Student: The binder covers a mostly helical face of its target, a YbaB/EbfC family nucleoid-associated protein from Bacillus, along with some loop residues.

The target's sequence is MNESRFEKLRSDVFSYFNNEEFEPIEVTEKELVTLTIDENFQVKNLSIQANTNSFDIYQLEKGLIVAFNKAVQKVADLHGKRLSETILKNRSN

The starting minibinder is MSIKEEILEKLYNKLDRLKEAFKTADSKTKKKILPTIIFIKEAIEMILEEEDEEEGEEGEEIIEELEEEVEELEEEAQ

Backbone model:
């Protein structure tokens, strides 16, 4: 890689890590499960709606699986968007 | 810590997190994560190629390991 390409890649890396923080993403599934996940795929908070009416462990388990899968997809989309924005911005310059 | 070392640490940490997410993701999500994994890998390789000659052998081994690892991920995303 020549020096010009190194400088461009270095600029891309700095932009990727120095952009604004991503806010934790919140996912709620069927008013049973709310979780927040950060840009590193780490769950920051998990809240289960503990109504005294009816608690169904099978519905909770399904809700957790759906919520985690949605959260992971949203974080993956975030990274793809961030990468595209970083590359386009630096190439326009 | 130098700017290179600081950036390299961030790259390794992000790569680890992306690989963990990739491992359990469905096929569609794997394909969304893969471009960022490749970007992070290329950034690590660039920094390692800039190292002094004395450190170059360790950098080459790391680069070979990264390339093999990403090739496996690319196959999994197909």

How should I read the results?

Tutor: Every structure and effect here is a computed prediction, with no binding measurements behind it. Each variant is compared with the template, the best design so far, and its changes are dropped unless it becomes the new template. Changed residues are always the binder's, and the partners they touch are the target's.

Student: What about tryptophan in place of Phe39 and tyrosine in place of Glu42, both in the second helix? Phe39 rests against the target's Tyr16 and Leu83, while Glu42 has no steady partner.

Tutor: Predicted binding is about the same. Trp39 keeps both partners and adds Asp12 and Val13, while Tyr42 finds none. There seems to be room for a larger ring.

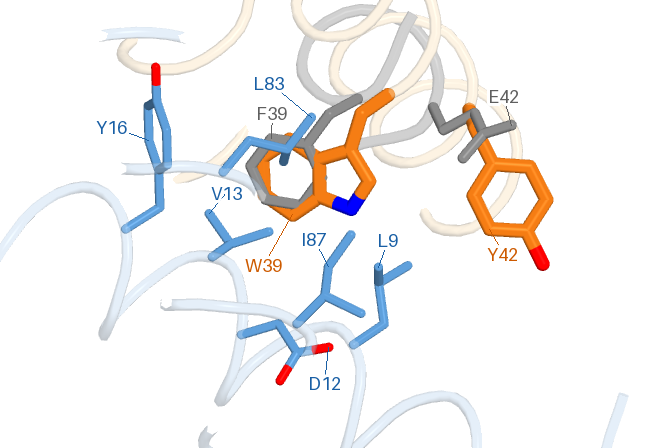
Tryptophan in place of Phe39 and tyrosine in place of Glu42, with the target's Asp12, Val13, Tyr16 and Leu83; old side chains are gray, new ones orange and target residues blue. In every panel, a dashed line is a polar contact in that particular model; the discussion ignores those that don't recur across predictions.

Student: And histidine in place of Phe39, against that same Tyr16 and Leu83?

Tutor: The prediction shows little difference in binding. The binder shifts, bringing His39 against Gly80, Leu83 and Leu88. New hydrogen bonds elsewhere may offset a lost salt bridge to the target's Asp77.

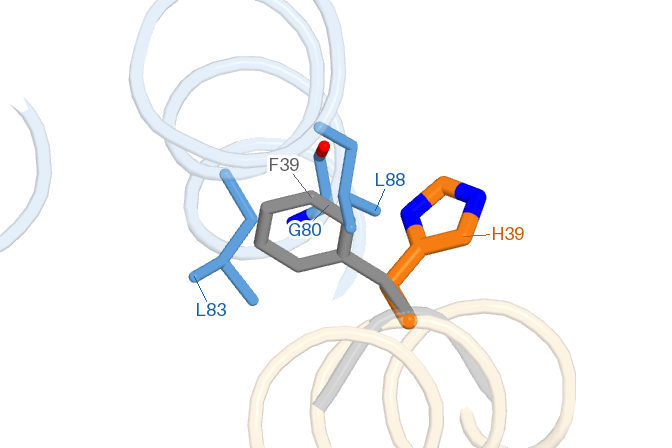
Histidine in place of Phe39, with the target's Gly80, Leu83 and Leu88 and the old binder laid onto the new pose.

Student: In the first helix, what about leucine in place of Ile3 and valine in place of Leu11? Ile3 has no steady contact, and Leu11 touches Val13.

Tutor: Binding is expected to stay much as it is. Leu3 also lacks a partner, and Val11 meets Phe17 instead, apparently an even trade of hydrophobic contacts.

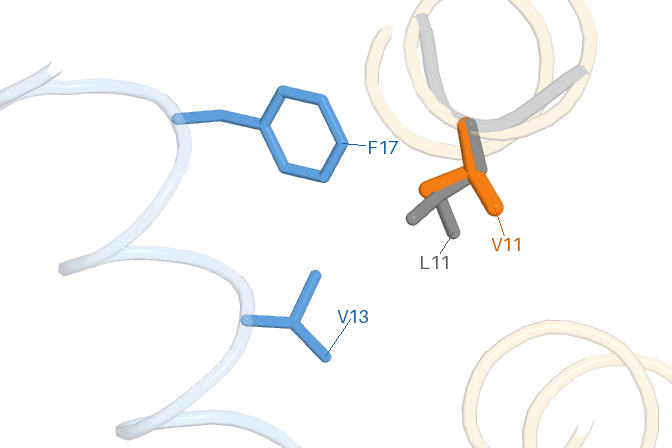
Valine in place of Leu11, with the target's Val13 and Phe17.

Student: Suppose we put glutamate in place of that unpartnered Ile3, and alanine in place of Leu18, which lies against Phe41 and His79?

Tutor: This variant is predicted to improve binding and becomes the template. Glu3 forms a salt bridge with Arg10 and touches Phe14, while Ala18 keeps only Phe41. The binder's Thr24 and Asp26 also reach the target's Phe68 and Asn69. Charge pairing or reduced bulk could let the binder settle differently, but neither change is isolated.

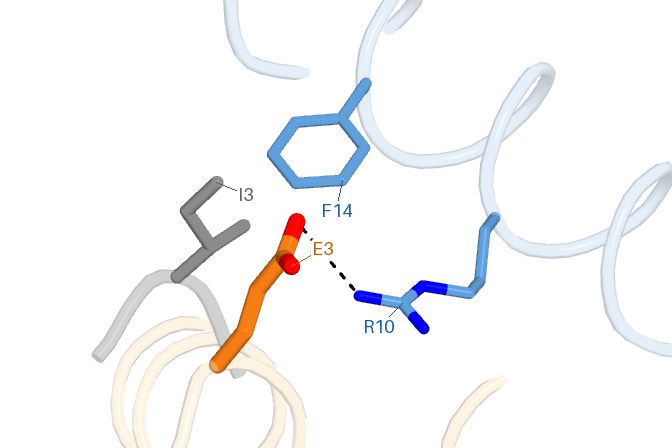
Glutamate in place of Ile3, with the target's Arg10 and Phe14.

Student: What does leucine in place of Thr24 do, where the first helix now meets Phe68?

Tutor: It is predicted to improve binding greatly, and this becomes the template. The partner is still Phe68, but a larger, wholly nonpolar side chain probably covers that ring better and avoids burying a hydroxyl.

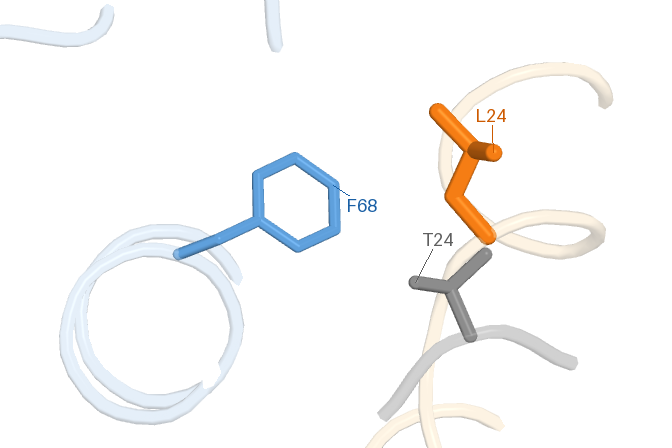
Leucine in place of Thr24, with the target's Phe68.

Student: What about methionine in place of Glu45 and aspartate in place of Glu49? Both glutamates sit in the second helix and form salt bridges with Arg10.

Tutor: Together they are predicted to impair binding. Asp49 keeps its bridge, but Met45 only grazes Arg10. Losing a negative charge there is a plausible cause, though the shorter acid may contribute.

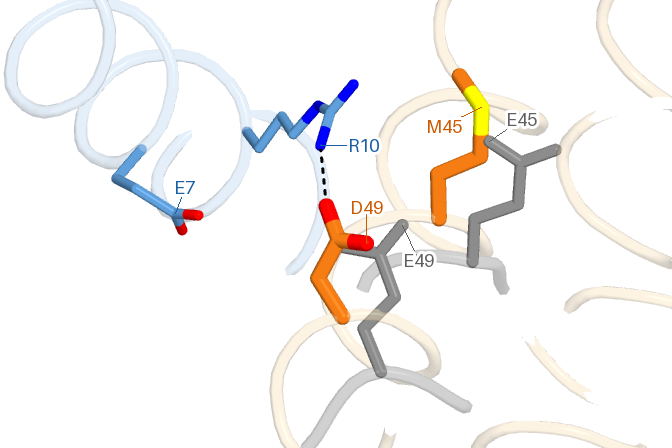
Methionine in place of Glu45 and aspartate in place of Glu49, with the target's Glu7 and Arg10.

Student: And leucine in place of Ile7 with tyrosine in place of Ile33? Ile7, in the first helix, touches Phe14, and Ile33, in the second, touches Val72.

Tutor: The pair is predicted to impair binding severely. No reliable bound arrangement emerges, so there are no contacts to interpret. Tyrosine may be too bulky here, but the changes cannot be separated.

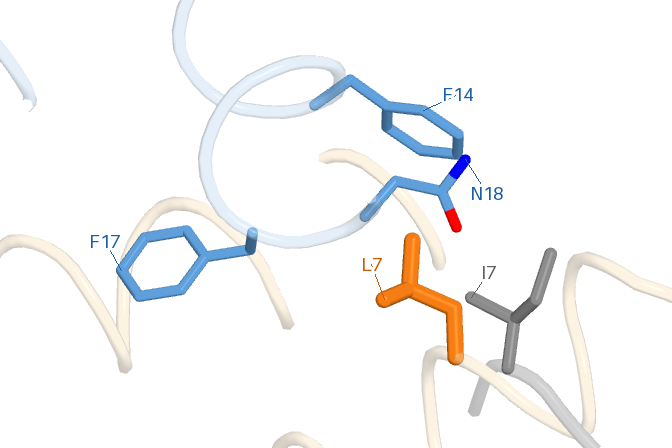
Leucine in place of Ile7, with the target's Phe14, Phe17 and Asn18.

Student: Glu42 forms a salt bridge with Arg10 in this template. What happens with arginine in place of Glu42?

Tutor: That single change is predicted to impair binding sharply. Arg42 has no steady partner, and a positive charge probably repels Arg10. The earlier tyrosine replaced a glutamate that had no bridge to lose.

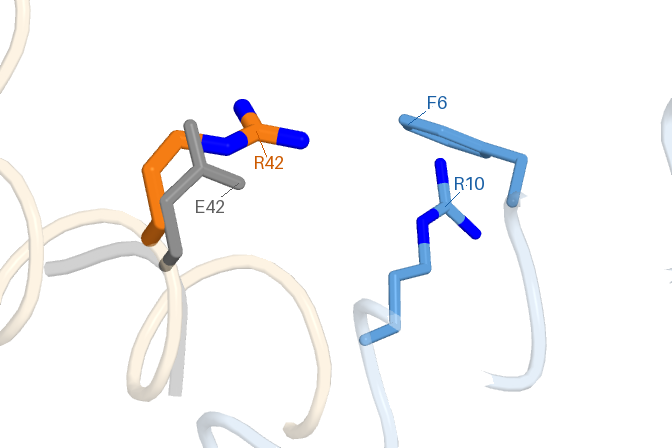
Arginine in place of Glu42, with the target's Phe6 and Arg10.

Student: What about tyrosine in place of Asp26 and glutamine in place of Thr29? Asp26, in the connecting loop, hydrogen bonds to Asn69 through its backbone. Thr29, in the second helix, bonds to Asn69 and Gln73 and touches Val72.

Tutor: The prediction is that they impair binding by a wide margin. Tyr26 keeps the backbone bond and adds Ile65. Gln29 still bonds to Gln73, but loses the Asn69 bond and the Val72 contact. The binder's Arg17 also loses its bond to Gln42. Compact threonine may fit this polar spot better, though either change could be responsible.

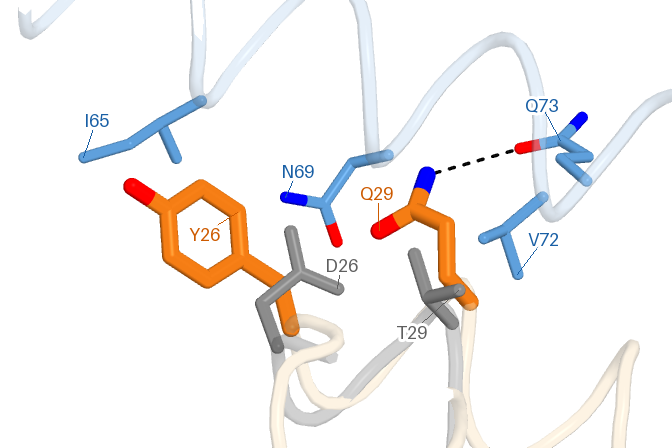
Tyrosine in place of Asp26 and glutamine in place of Thr29, with the target's Ile65, Asn69, Val72 and Gln73.

Student: And histidine in place of Arg17 with glutamate in place of Met46? Arg17 touches Asn40 and bonds to Gln42, while Met46 lies across Arg10, Ser11 and Phe14.

Tutor: Modelled binding hardly moves. His17 preserves the arginine's contacts, while Glu46 touches only Arg10. An acid near that positive charge might compensate for the lost packing.

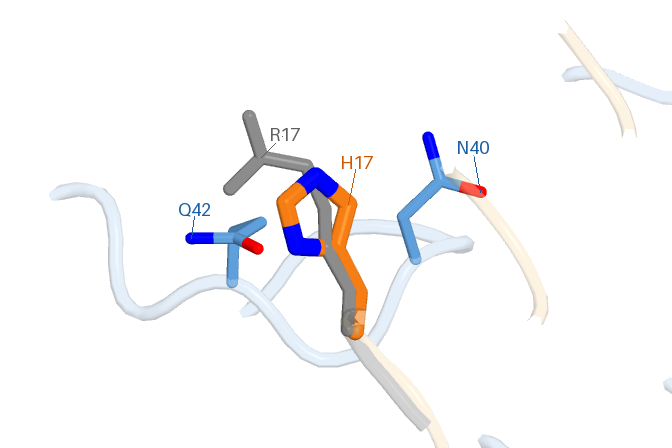
Histidine in place of Arg17, with the target's Asn40 and Gln42.

Student: What about valine in place of Ile33 and tyrosine in place of Phe39? Ile33 touches Val72, and Phe39 now sits against Val13, Phe17 and Leu83.

Tutor: These are predicted to improve binding, and the variant becomes the template. Val33 meets Phe41 instead, and Tyr39 keeps the same partners, although the binder's Arg17 loses its bond to Gln42. The smaller valine may seat the helix better, but the contacts don't settle which change matters.

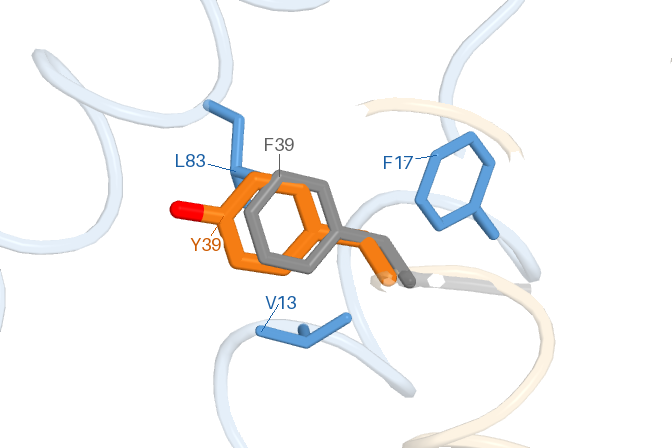
Tyrosine in place of Phe39, with the target's Val13, Phe17 and Leu83.

Student: Suppose we put tyrosine in place of Ile40, which touches Phe17 from the second helix, and leucine in place of Glu51, a loop residue without a steady partner?

Tutor: That combination is predicted to impair binding. Tyr40 leaves Phe17 and only brushes Tyr16 and His79, while Leu51 finds no partner. The binder's Lys10, Leu11 and Met46 lose contacts with Asn18, Phe14 and Arg10, respectively, suggesting that the ring disturbs the wider fit.

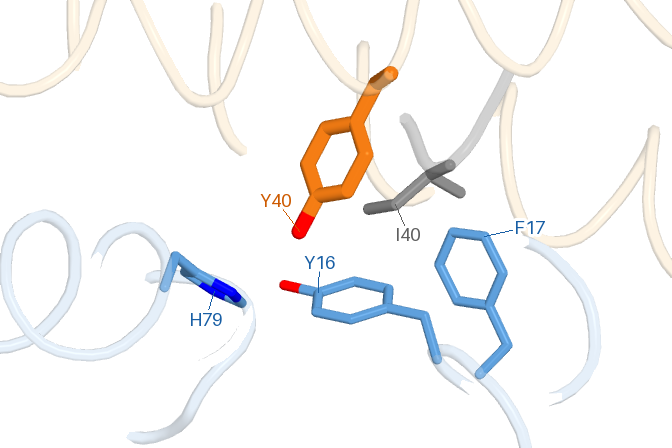
Tyrosine in place of Ile40, with the target's Tyr16, Phe17 and His79.

Student: And phenylalanine in place of Tyr39 with isoleucine in place of Glu45? Tyr39 touches Val13, Phe17 and Leu83, and Glu45 pairs with Arg10.

Tutor: The changes are expected to impair binding. Phe39 keeps the tyrosine's partners, whereas Ile45 hardly reaches Arg10. As with methionine, the missing salt bridge is the likely cost.

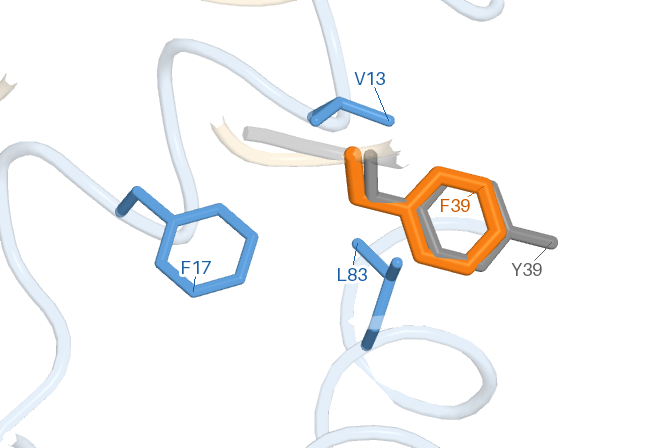
Phenylalanine in place of Tyr39, with the target's Val13, Phe17 and Leu83.

Student: What about leucine in place of Ile7 with tyrosine in place of Ile40, where the isoleucines touch Phe14 and Phe17, respectively?

Tutor: This too is predicted to impair binding. The binder shifts, and Leu7 spans Val13, Phe14 and Phe17, but Tyr40 merely skims His79. Lys10, Leu11 and Met46 lose the same contacts as before, which points toward the tyrosine.

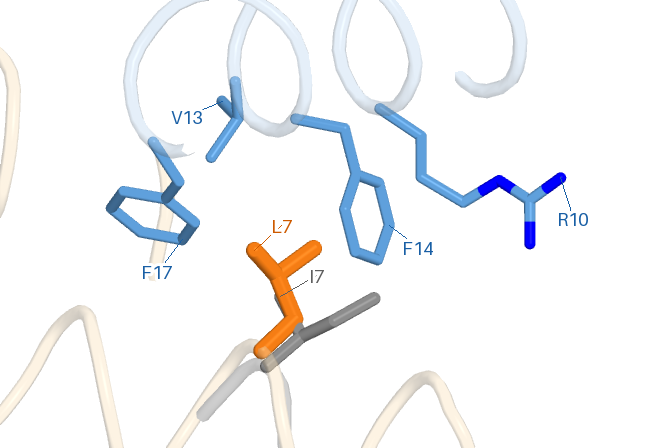
Leucine in place of Ile7, with the target's Arg10, Val13, Phe14 and Phe17 and the old binder laid onto the new pose.

Student: And lysine in place of Glu6, which has no steady contact, with phenylalanine in place of Tyr39, against Val13, Phe17 and Leu83?

Tutor: Predicted binding is essentially unchanged. Lys6 stays unpartnered and Phe39 keeps those contacts. The hydroxyl seems dispensable, hinting that Val33 matters more in the earlier gain.

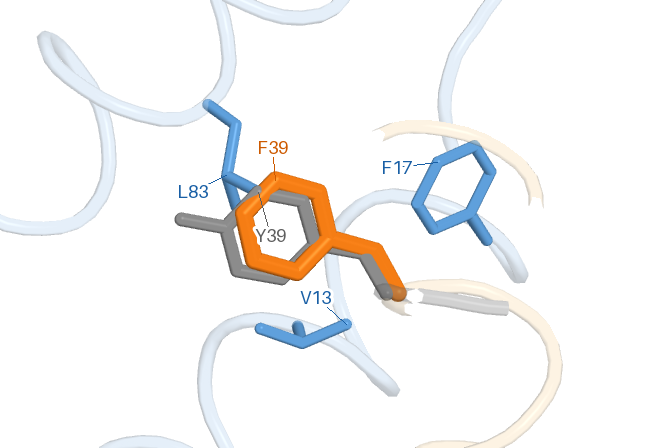
Phenylalanine in place of Tyr39, with the target's Val13, Phe17 and Leu83.

Student: What if phenylalanine in place of Tyr39, on that same patch, comes with aspartate in place of Glu42, a partner of Arg10?

Tutor: Then the variant is predicted to impair binding. Phe39 adds Tyr16, but Asp42 has no steady contact, and the binder's Lys10 and Leu11 lose partners. Aspartate keeps the charge but is one carbon shorter, probably too short to reach Arg10.

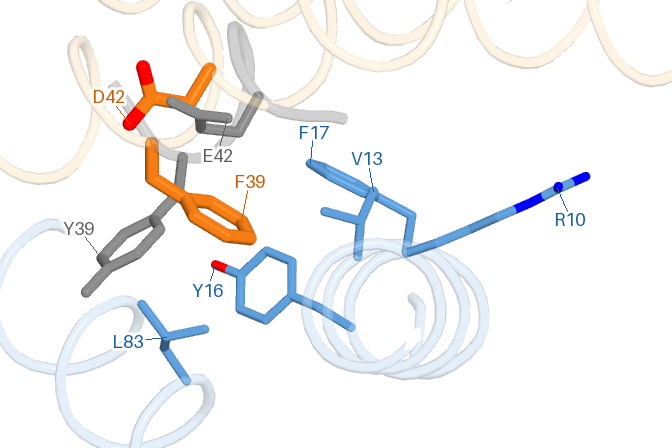
Phenylalanine in place of Tyr39 and aspartate in place of Glu42, with the target's Arg10, Val13, Tyr16, Phe17 and Leu83.

Student: And leucine in place of Glu42 alone, at that salt bridge with Arg10?

Tutor: Leucine is predicted to impair binding. It makes only glancing contact with Phe6 and Arg10, and the binder's Glu49 ends up near the target's like-charged Glu7. Weak nonpolar contact apparently cannot replace the bridge.

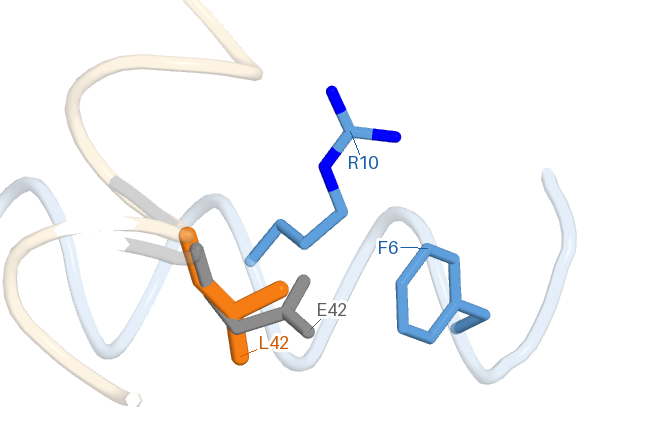
Leucine in place of Glu42, with the target's Phe6 and Arg10.

Student: What does tyrosine in place of Ile40 do by itself, where the isoleucine meets Phe17?

Tutor: On its own it is predicted to impair binding. Tyr40 just brushes Tyr16, Glu20 and His79, and the losses at Lys10, Leu11 and Met46 recur. That ties them to the tyrosine, which probably cannot fit isoleucine's space.

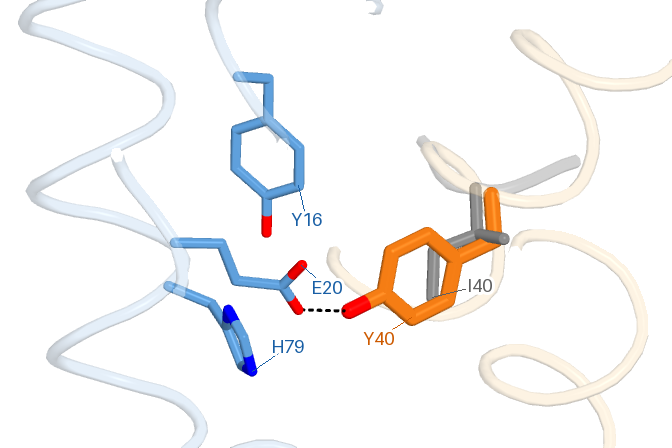
Tyrosine in place of Ile40, with the target's Tyr16, Glu20 and His79 and the old binder laid onto the new pose.

Student: What about leucine in place of Val33, which touches Phe41, and aspartate in place of Glu49, which pairs with Arg10?

Tutor: The two are expected to impair binding. Leu33 keeps Phe41 and adds Val72, while Asp49 scarcely reaches Arg10. The lost bridge may be the cost, though aspartate keeps it in an earlier variant, and leucine's bulk could also matter.

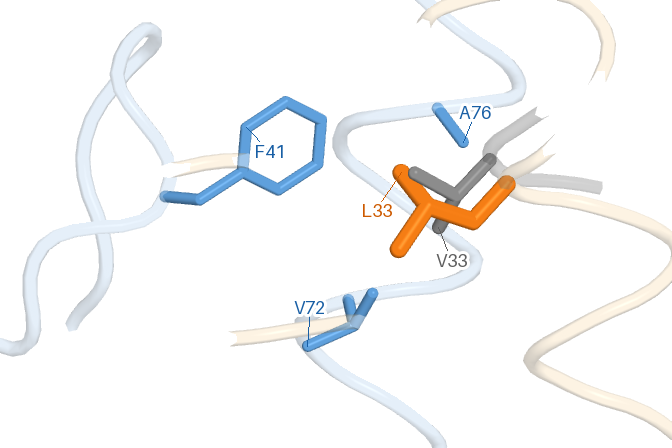
Leucine in place of Val33, with the target's Phe41, Val72 and Ala76.

Student: Which design comes out best?

Tutor: The template carrying Glu3, Ala18, Leu24, Val33 and Tyr39. It is predicted to bind far better than the start, with a confidently modelled interface.

Its sequence is MSEKEEILEKLYNKLDRAKEAFKLADSKTKKKVLPTIIYIKEAIEMILEEEDEEEGEEGEEIIEELEEEVEELEEEAQ

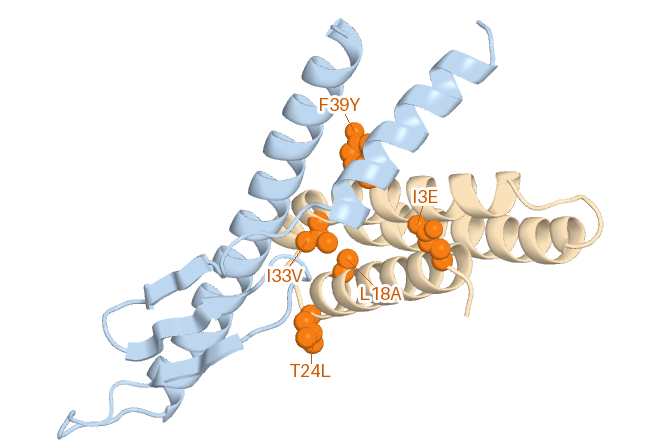
The whole final complex, with the target pale blue, the binder pale orange and side chains that differ from the start as orange spheres.

Student: So what does this target want from a binder?

Tutor: The predictions favor nonpolar side chains of fitting size against its aromatic rings. Leu24 against the target's Phe68 is the clearest single gain. Small Ala18, Ala21 and Val33 meet Phe41, while Ile7, Leu11, Ala43, Met46 and Ile47 surround Phe14. Ile40 sits against Phe17, and either phenylalanine or tyrosine at binder position 39 covers Val13, Phe17 and Leu83.

They also favor glutamates at binder positions 42, 45 and 49, long enough to reach the target's Arg10. Toward the other end, the binder's Asp26 backbone and compact Thr29 hydrogen bond with Asn69, Thr29 also with Gln73, and Lys32 pairs with Asp77. Glu3 has no steady contact in the final model, so its role is uncertain.

The predictions argue against tyrosine at position 40 and against removing, shortening or especially reversing the acid at 42. Nonpolar residues at 45, bulk at 33 and larger residues at 26 and 29 also look unfavorable, though those appear only alongside other changes.